Tuning an antibody Fv against a Chloroflexota glutaredoxin family protein

The starting design was an antibody Fv that sat across several surface loops of its target, a glutaredoxin family protein from Chloroflexota. All structures here were computed, and every change in binding is a model's estimate of interface quality, not a measurement.

Target: MPEVILYRQAACAACGPVERFLRERGVPFVSKDIGADPQALEEFVRLGYLSTPVTVIDGTPVPGFQPKRLAQLLQRAAEREGG

Starting design: VH: DVQLQESGPGLVKPSQSLSLTCSVTGYSITSYNESNWIRQFPGNKLEWMGYIDNNGIFIYNPSLKNRVSITRDTSKNQFFLKLNSVTAEDTARYYCTRLEDTRLYWGQGTLVTVSA VL: DIVMTQSQKFMSTSVGDRVSITCKASQNIESLLAWYQQKPGQSPKLLIYSASRRHTGVPDRFTGSGSGTDFTLTINNMKSEDLADYFCQQRYDLPYTFGAGTKLELK

The two are predicted to dock like this:
């Protein structure tokens, strides 16, 4: 399974949709709240995006809710594991 | 570069609805964006009104008490503001903005006066 | 609502000066703070986001610092084109509120 990290905050319109997308597909992920966790905020700032959510799949960041992009990255990760 | 332009009536009567269009032009290579409305009152106070993203997820400023809706027409590359039941306190310069990944673009703003 | 306070409504300065504009949040907003510049007759323009990151195209004489509740925008080697209104905005919690602005003027 790929490493999936979701950077989020309380005021995050697209966070719910991303979480739902991942859960519906049985994809485990680590949720990091940048408003509650100073280390998560530091990580998020280094990514350089202006707003949450940002989903990182095997090191590749996906800003916002981009279901096609998320699906593509998850499929590529599955193929690398022997599919 | 992306360019934004607000359009709509400059004068609206109290109790009616204010309707504005933001037209987006120029080249963009990103698939994700957030389209916002921000207004600036006489005296320079800025207020974020809400946004809609390219998937139709809409969030608004709760102080507007559901008077506001933001919608889009992706085929025309436009998004819209509707503000219901306006009063003189809604007189402001209205800006549309668009966030594309790491770049934030602003329109020129359009003045809307609410007066009898 | 989170209240953003810019205690200095006006600041007088000279070309070449180092200028610091402050912004205080009514509660901890971590580093989720943006700064905007607005020149007369123009729309606001994003300068700084996440308290200290410069937006694309912003000169390095503009720096942002602070976290929690106290934030500073610093202009090093002030230029005449920097005469503008400066606004902070928190992006920690809805609604995303702005400070009332600081107007930078020549002495």

Numbering is sequential along each chain. H: and L: mark the antibody's heavy and light chains, and residues without a prefix belong to the target.

The heavy chain's CDR-H1 and CDR-H2 covered Ala13, Ala14, Pro17 and the stretch from Pro63 to Gln66. CDR-H3 met the loop from Gly48 to Leu50, while the light chain reached that loop as well as Gln9, Ile34, Gly35 and Val45. Each design was compared with the reference, meaning the best design so far.

The first design combined H:L99G with L:Y96V. H:Leu99 in CDR-H3 had packed against Leu50, and L:Tyr96 in CDR-L3 had grazed Ala11. Predicted affinity fell sharply. The model could not place this variant reliably, but shrinking both side chains may have hollowed out the interface.

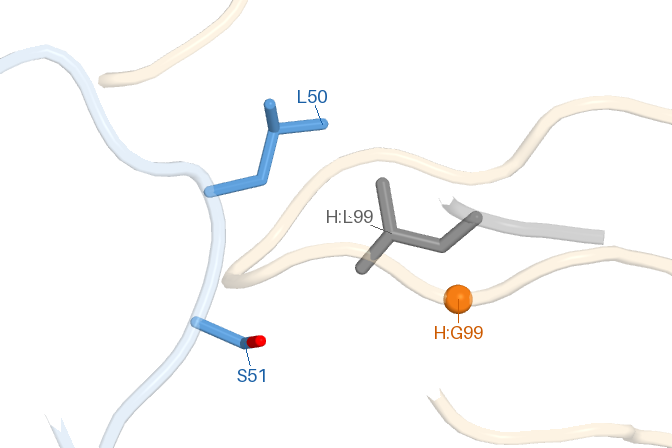
H:L99G near Leu50 and Ser51, overlaid on the earlier pose, with the old side chain gray, the new orange and the target blue. Dashes in these pictures mark polar contacts in a single prediction; a bond that most other predictions lack is treated as absent in the text.

Next came L:R53T and L:Y96L. L:Arg53 in CDR-L2 had rested on Val45 and hydrogen-bonded to its backbone, while L:Tyr96 brushed Ala11. This pair was expected to reduce affinity. The pose was again uncertain, though threonine was probably too short to replace arginine's reach.

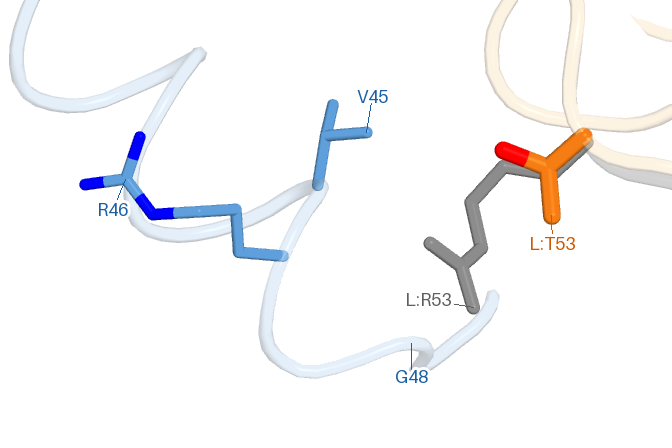
L:R53T overlaid on the earlier pose, near Val45, Arg46 and Gly48.

H:I29D changed a CDR-H1 residue with no steady target contact, and L:Y96F removed the hydroxyl from the ring beside Ala11. Predicted affinity rose, making this the reference. L:Phe96 packed on Ala11, while H:Asp29 stayed uninvolved. A nonpolar ring plausibly suited alanine's methyl group, although neither mutation was tested alone.

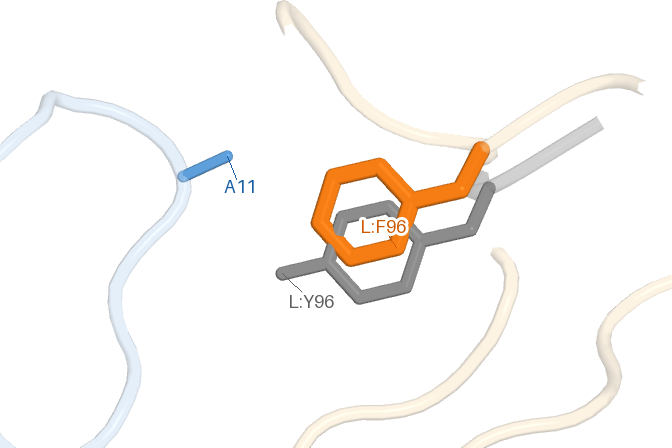
L:Y96F beside Ala11.

H:L99K replaced the leucine on Leu50, and L:E30R reversed the charge of a CDR-L1 residue lying on Gly35. The design was predicted to bind more tightly and became the reference. H:Lys99 still packed on Leu50, presumably through its hydrocarbon stem. L:Arg30 reached Leu41 and hydrogen-bonded to the Gly35 backbone, whose carbonyl can accept a bond from arginine but not from charged glutamate.

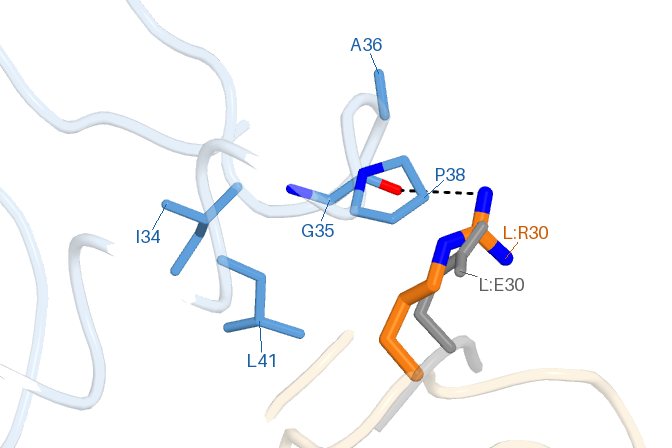
L:E30R with Ile34, Gly35, Ala36, Pro38 and Leu41.

H:F58I was then paired with L:Y49E. H:Phe58 had only skimmed Ala13, whereas the framework residue L:Tyr49 packed on Gly48 and Leu50 and bonded to the Gly48 backbone. The variant scored below the reference. H:Ile58 made no steady contact and L:Glu49 hardly reached Leu50, suggesting that a carboxylate was a poor substitute for a ring on this nonpolar patch.

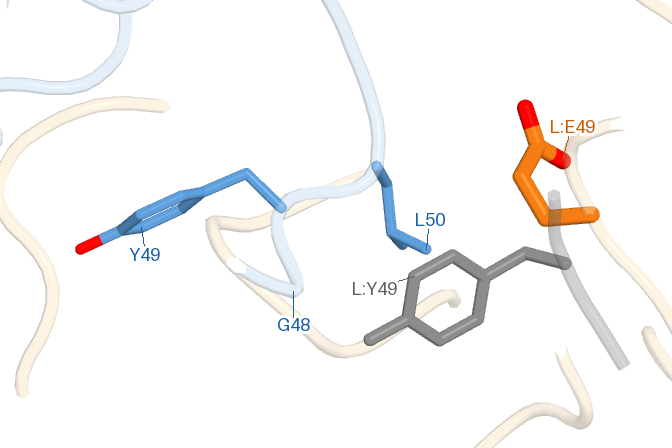
L:Y49E by the target's Gly48, Tyr49 and Leu50.

H:N54R and H:L104F enlarged two peripheral residues, the first without steady contact and the second just touching Leu50. They were predicted to be very harmful. Neither new side chain gained contacts, and L:Leu46 now packed on Leu50, so the contacts left the drop unexplained.

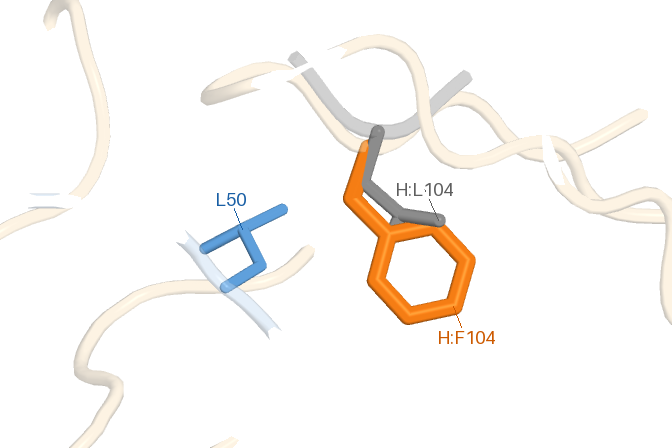
H:L104F near Leu50.

The following design carried H:T30S, H:S35W and H:D101E. The two CDR-H1 residues had no steady contacts, while H:Asp101 lightly touched Tyr49, Leu50 and Pro63. The trio was expected to enhance affinity and was carried forward. H:Glu101 packed on Tyr49 and Pro63 and formed a backbone-to-backbone hydrogen bond with Leu50, although H:Ser31 lost its bond to Gln66. Glutamate's extra methylene may have improved the fit, but the other mutations could have helped indirectly.

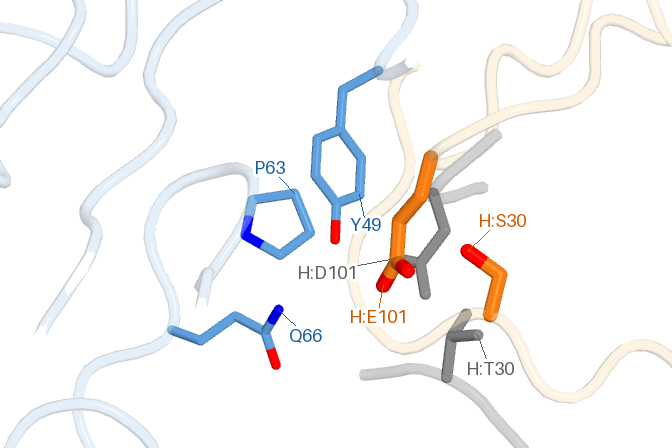
H:D101E and H:T30S with Tyr49, Pro63 and Gln66.

H:N55D altered the CDR-H2 asparagine bonded to the Phe65 backbone, and L:L94V shortened a leucine packed on Ala11. Predicted affinity dropped steeply. H:Asp55 lay against Phe65 and Pro67 without the bond, and L:Val94 scarcely reached Ala11. Losing the amide's hydrogen-bond donor and loosening the packing could both have contributed.

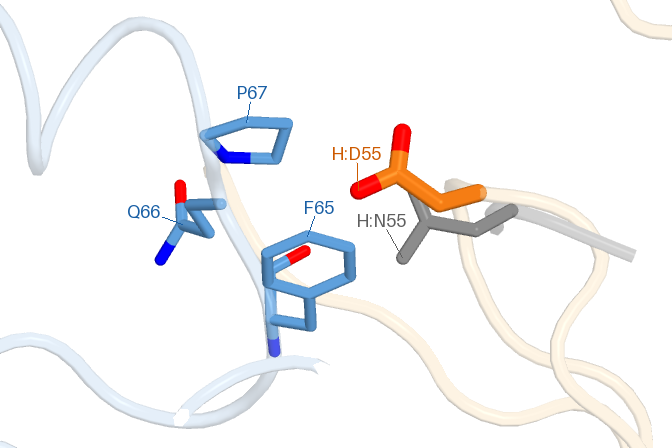
H:N55D beside Phe65, Gln66 and Pro67.

H:K99R, H:T102L and L:Y49F all faced one loop, where the old residues had touched Leu50, Tyr49, and both Gly48 and Leu50, respectively. Together they were predicted to be harmless but no improvement, so the reference stayed. All kept their packing. L:Phe49 lacked the bond to Gly48, hinting that the ring mattered more than the hydroxyl, though a new bond from H:Glu101 to Gln66 may have compensated.

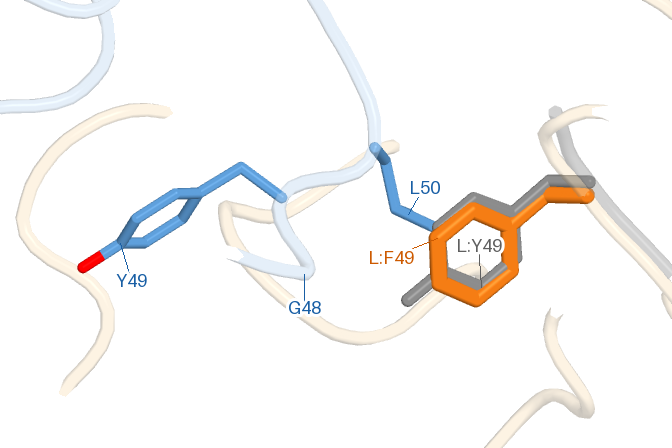
L:Y49F against the target's Gly48, Tyr49 and Leu50.

In CDR-L3, L:Y92R and L:L94D put charges where side chains had rested on Gly35 and Ala11. This design scored far below the reference. L:Arg92 made a backbone bond to Gln9 but left Gly35, and L:Asp94 only grazed Ala11. These small target residues probably needed nonpolar cover.

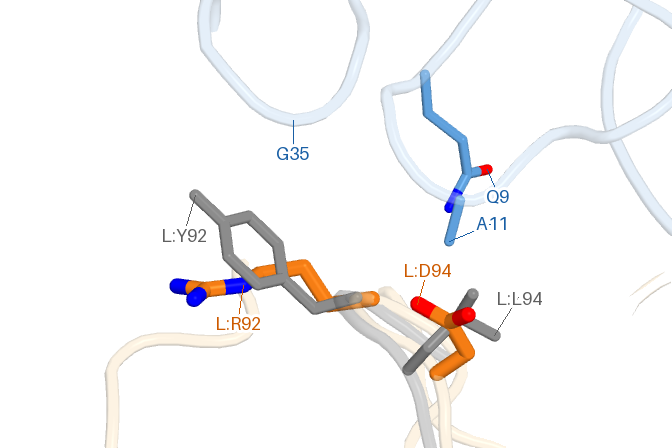
L:Y92R and L:L94D with Gln9, Ala11 and Gly35.

H:E34D shortened a residue brushing Ser51 and Thr52, while H:T102W enlarged the one packed on Tyr49. Weaker binding was predicted. H:Asp34 lost contact, and H:Trp102 covered Gly48 as well as Tyr49. Elsewhere H:Tyr32 left Phe65 and H:Tyr51 lost a bond to the Ala13 backbone, so the heavy chain may have shifted.

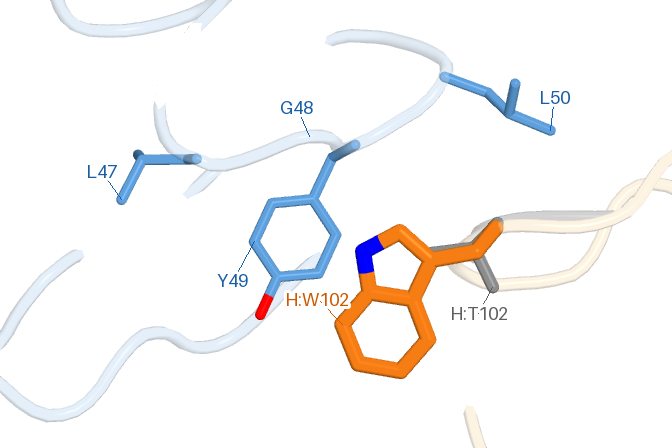
H:T102W with the target's Leu47, Gly48, Tyr49 and Leu50.

L:R30L and L:Y49L replaced the residues bonded to the Gly35 and Gly48 backbones. They were expected to reduce affinity greatly. L:Leu30 packed on Gly35 and Leu41, and L:Leu49 kept only Leu50. Neither side chain could hydrogen-bond, a likely cost, and L:Arg53 moved its bonding from Val45 to Gly48 and Tyr49.

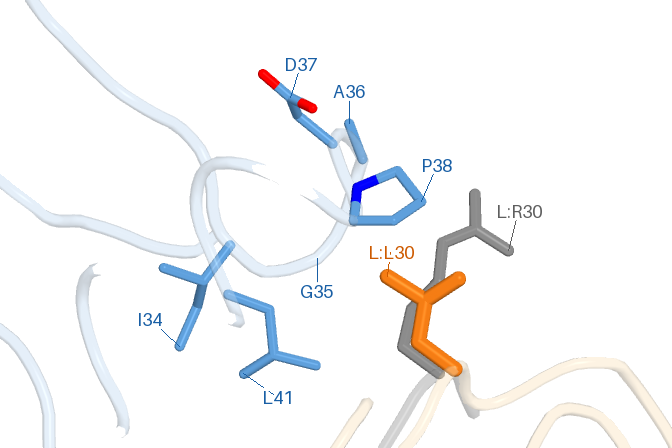
L:R30L beside Ile34 through Pro38 and Leu41.

H:E34L revisited the glutamate near Ser51 and Thr52, alongside H:I57V at the isoleucine on Ala13 and Pro17. Predicted affinity fell. H:Leu34 brushed Ser51 and H:Val57 kept both partners, but H:Thr102 came off Tyr49 and L:Leu32 off Ile34. The contacts did not single out either mutation.

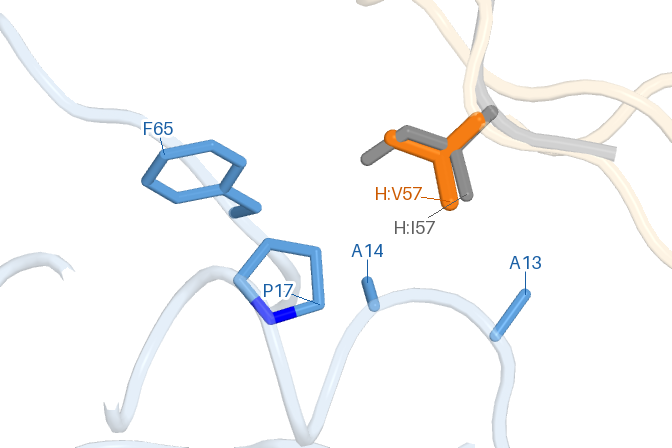
H:I57V with Ala13, Ala14, Pro17 and Phe65.

L:Y49H, L:S50V and L:R53Y changed the group covering Val45, Gly48 and Leu50, in which the tyrosine and arginine bonded to the target backbone. The result was predicted to bind more weakly. L:His49 retained only Leu50, L:Val50 moved from Val45 to Leu41, and L:Tyr53 packed on Val45. Losing both backbone bonds and the cover over Gly48 was a plausible cause.

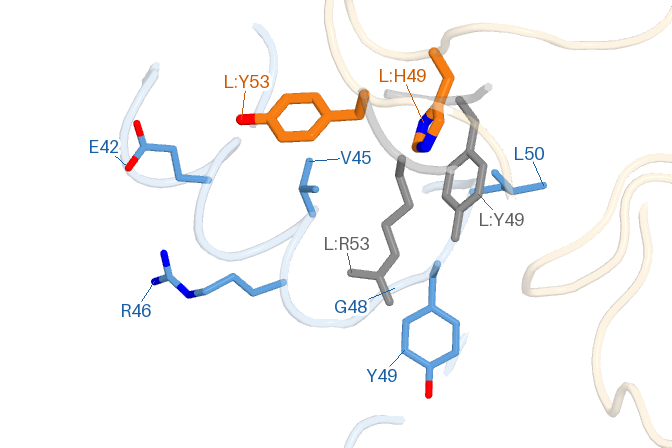
L:Y49H and L:R53Y with Glu42, Val45, Arg46, Gly48, Tyr49 and Leu50.

H:L104I changed the leucine at the edge of Leu50, and L:R30Y the arginine bonded to Gly35. Predicted affinity fell a long way. H:Ile104 remained marginal, while L:Tyr30 packed on Gly35 and Ala36 without the bond. As with leucine there, packing apparently could not replace it, although both variants carried a second mutation.

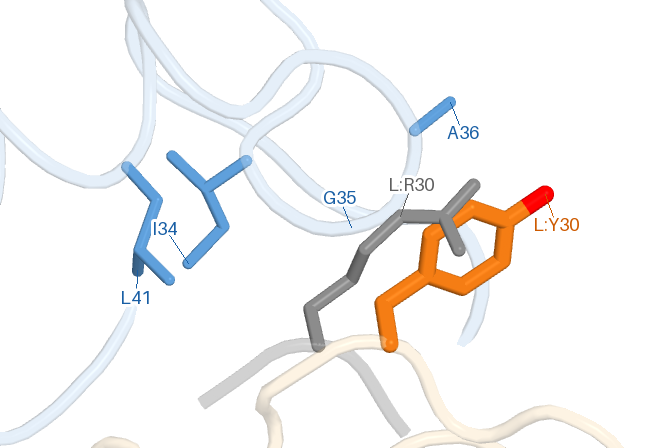
L:R30Y with Ile34, Gly35, Ala36 and Leu41.

L:H55W enlarged a CDR-L2 residue with no steady contact, and L:R91Q changed one whose backbone bonded to Gln9. The pair was predicted to be strongly harmful. L:Gln91 kept that bond and L:Trp55 reached Leu50, but H:Glu101 lost its backbone bond there and H:Tyr51 its bond to Ala13. Tryptophan may have crowded the site, or the arginine may have supported the binder's own loops.

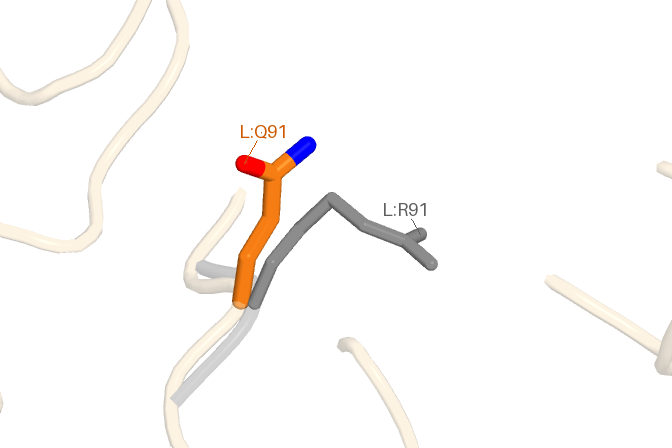
L:R91Q, with no target residue close enough to draw.

The best design overall carried H:I29D, H:T30S, H:S35W, H:L99K, H:D101E, L:E30R and L:Y96F. It had a confidently modelled interface and was predicted to bind far more tightly than the start.

Its sequence: VH: DVQLQESGPGLVKPSQSLSLTCSVTGYSDSSYNEWNWIRQFPGNKLEWMGYIDNNGIFIYNPSLKNRVSITRDTSKNQFFLKLNSVTAEDTARYYCTRKEETRLYWGQGTLVTVSA VL: DIVMTQSQKFMSTSVGDRVSITCKASQNIRSLLAWYQQKPGQSPKLLIYSASRRHTGVPDRFTGSGSGTDFTLTINNMKSEDLADYFCQQRYDLPFTFGAGTKLELK

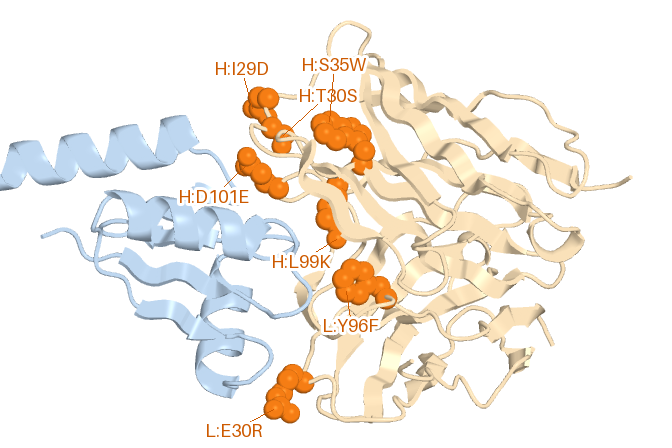
The whole final complex, with the target pale blue, the binder pale orange and the changed side chains as orange spheres.

Since mutations always came in groups, preferences at single positions remain inferences. The predictions favored enclosing the Gly48 to Leu50 loop with a long side chain at H:99, glutamate at H:101 and tyrosine or phenylalanine at L:49. They also favored hydrogen bonds to exposed target backbone, from L:Arg30 to Gly35, L:Arg53 to Val45, H:Asn55 to Phe65 and H:Tyr51 to Ala13. The small nonpolar residues were best covered by hydrophobic or aromatic partners, with L:Leu94 and L:Phe96 on Ala11, L:Tyr92 on Gly35, and H:Ile57 on Ala13 and Pro17.

What the predictions argued against was shrinking those packing residues, putting charges at L:49, L:92 or L:94, trading backbone hydrogen bonds for packing at L:30 or L:53, and adding bulk beside Leu50 at H:104 or L:55.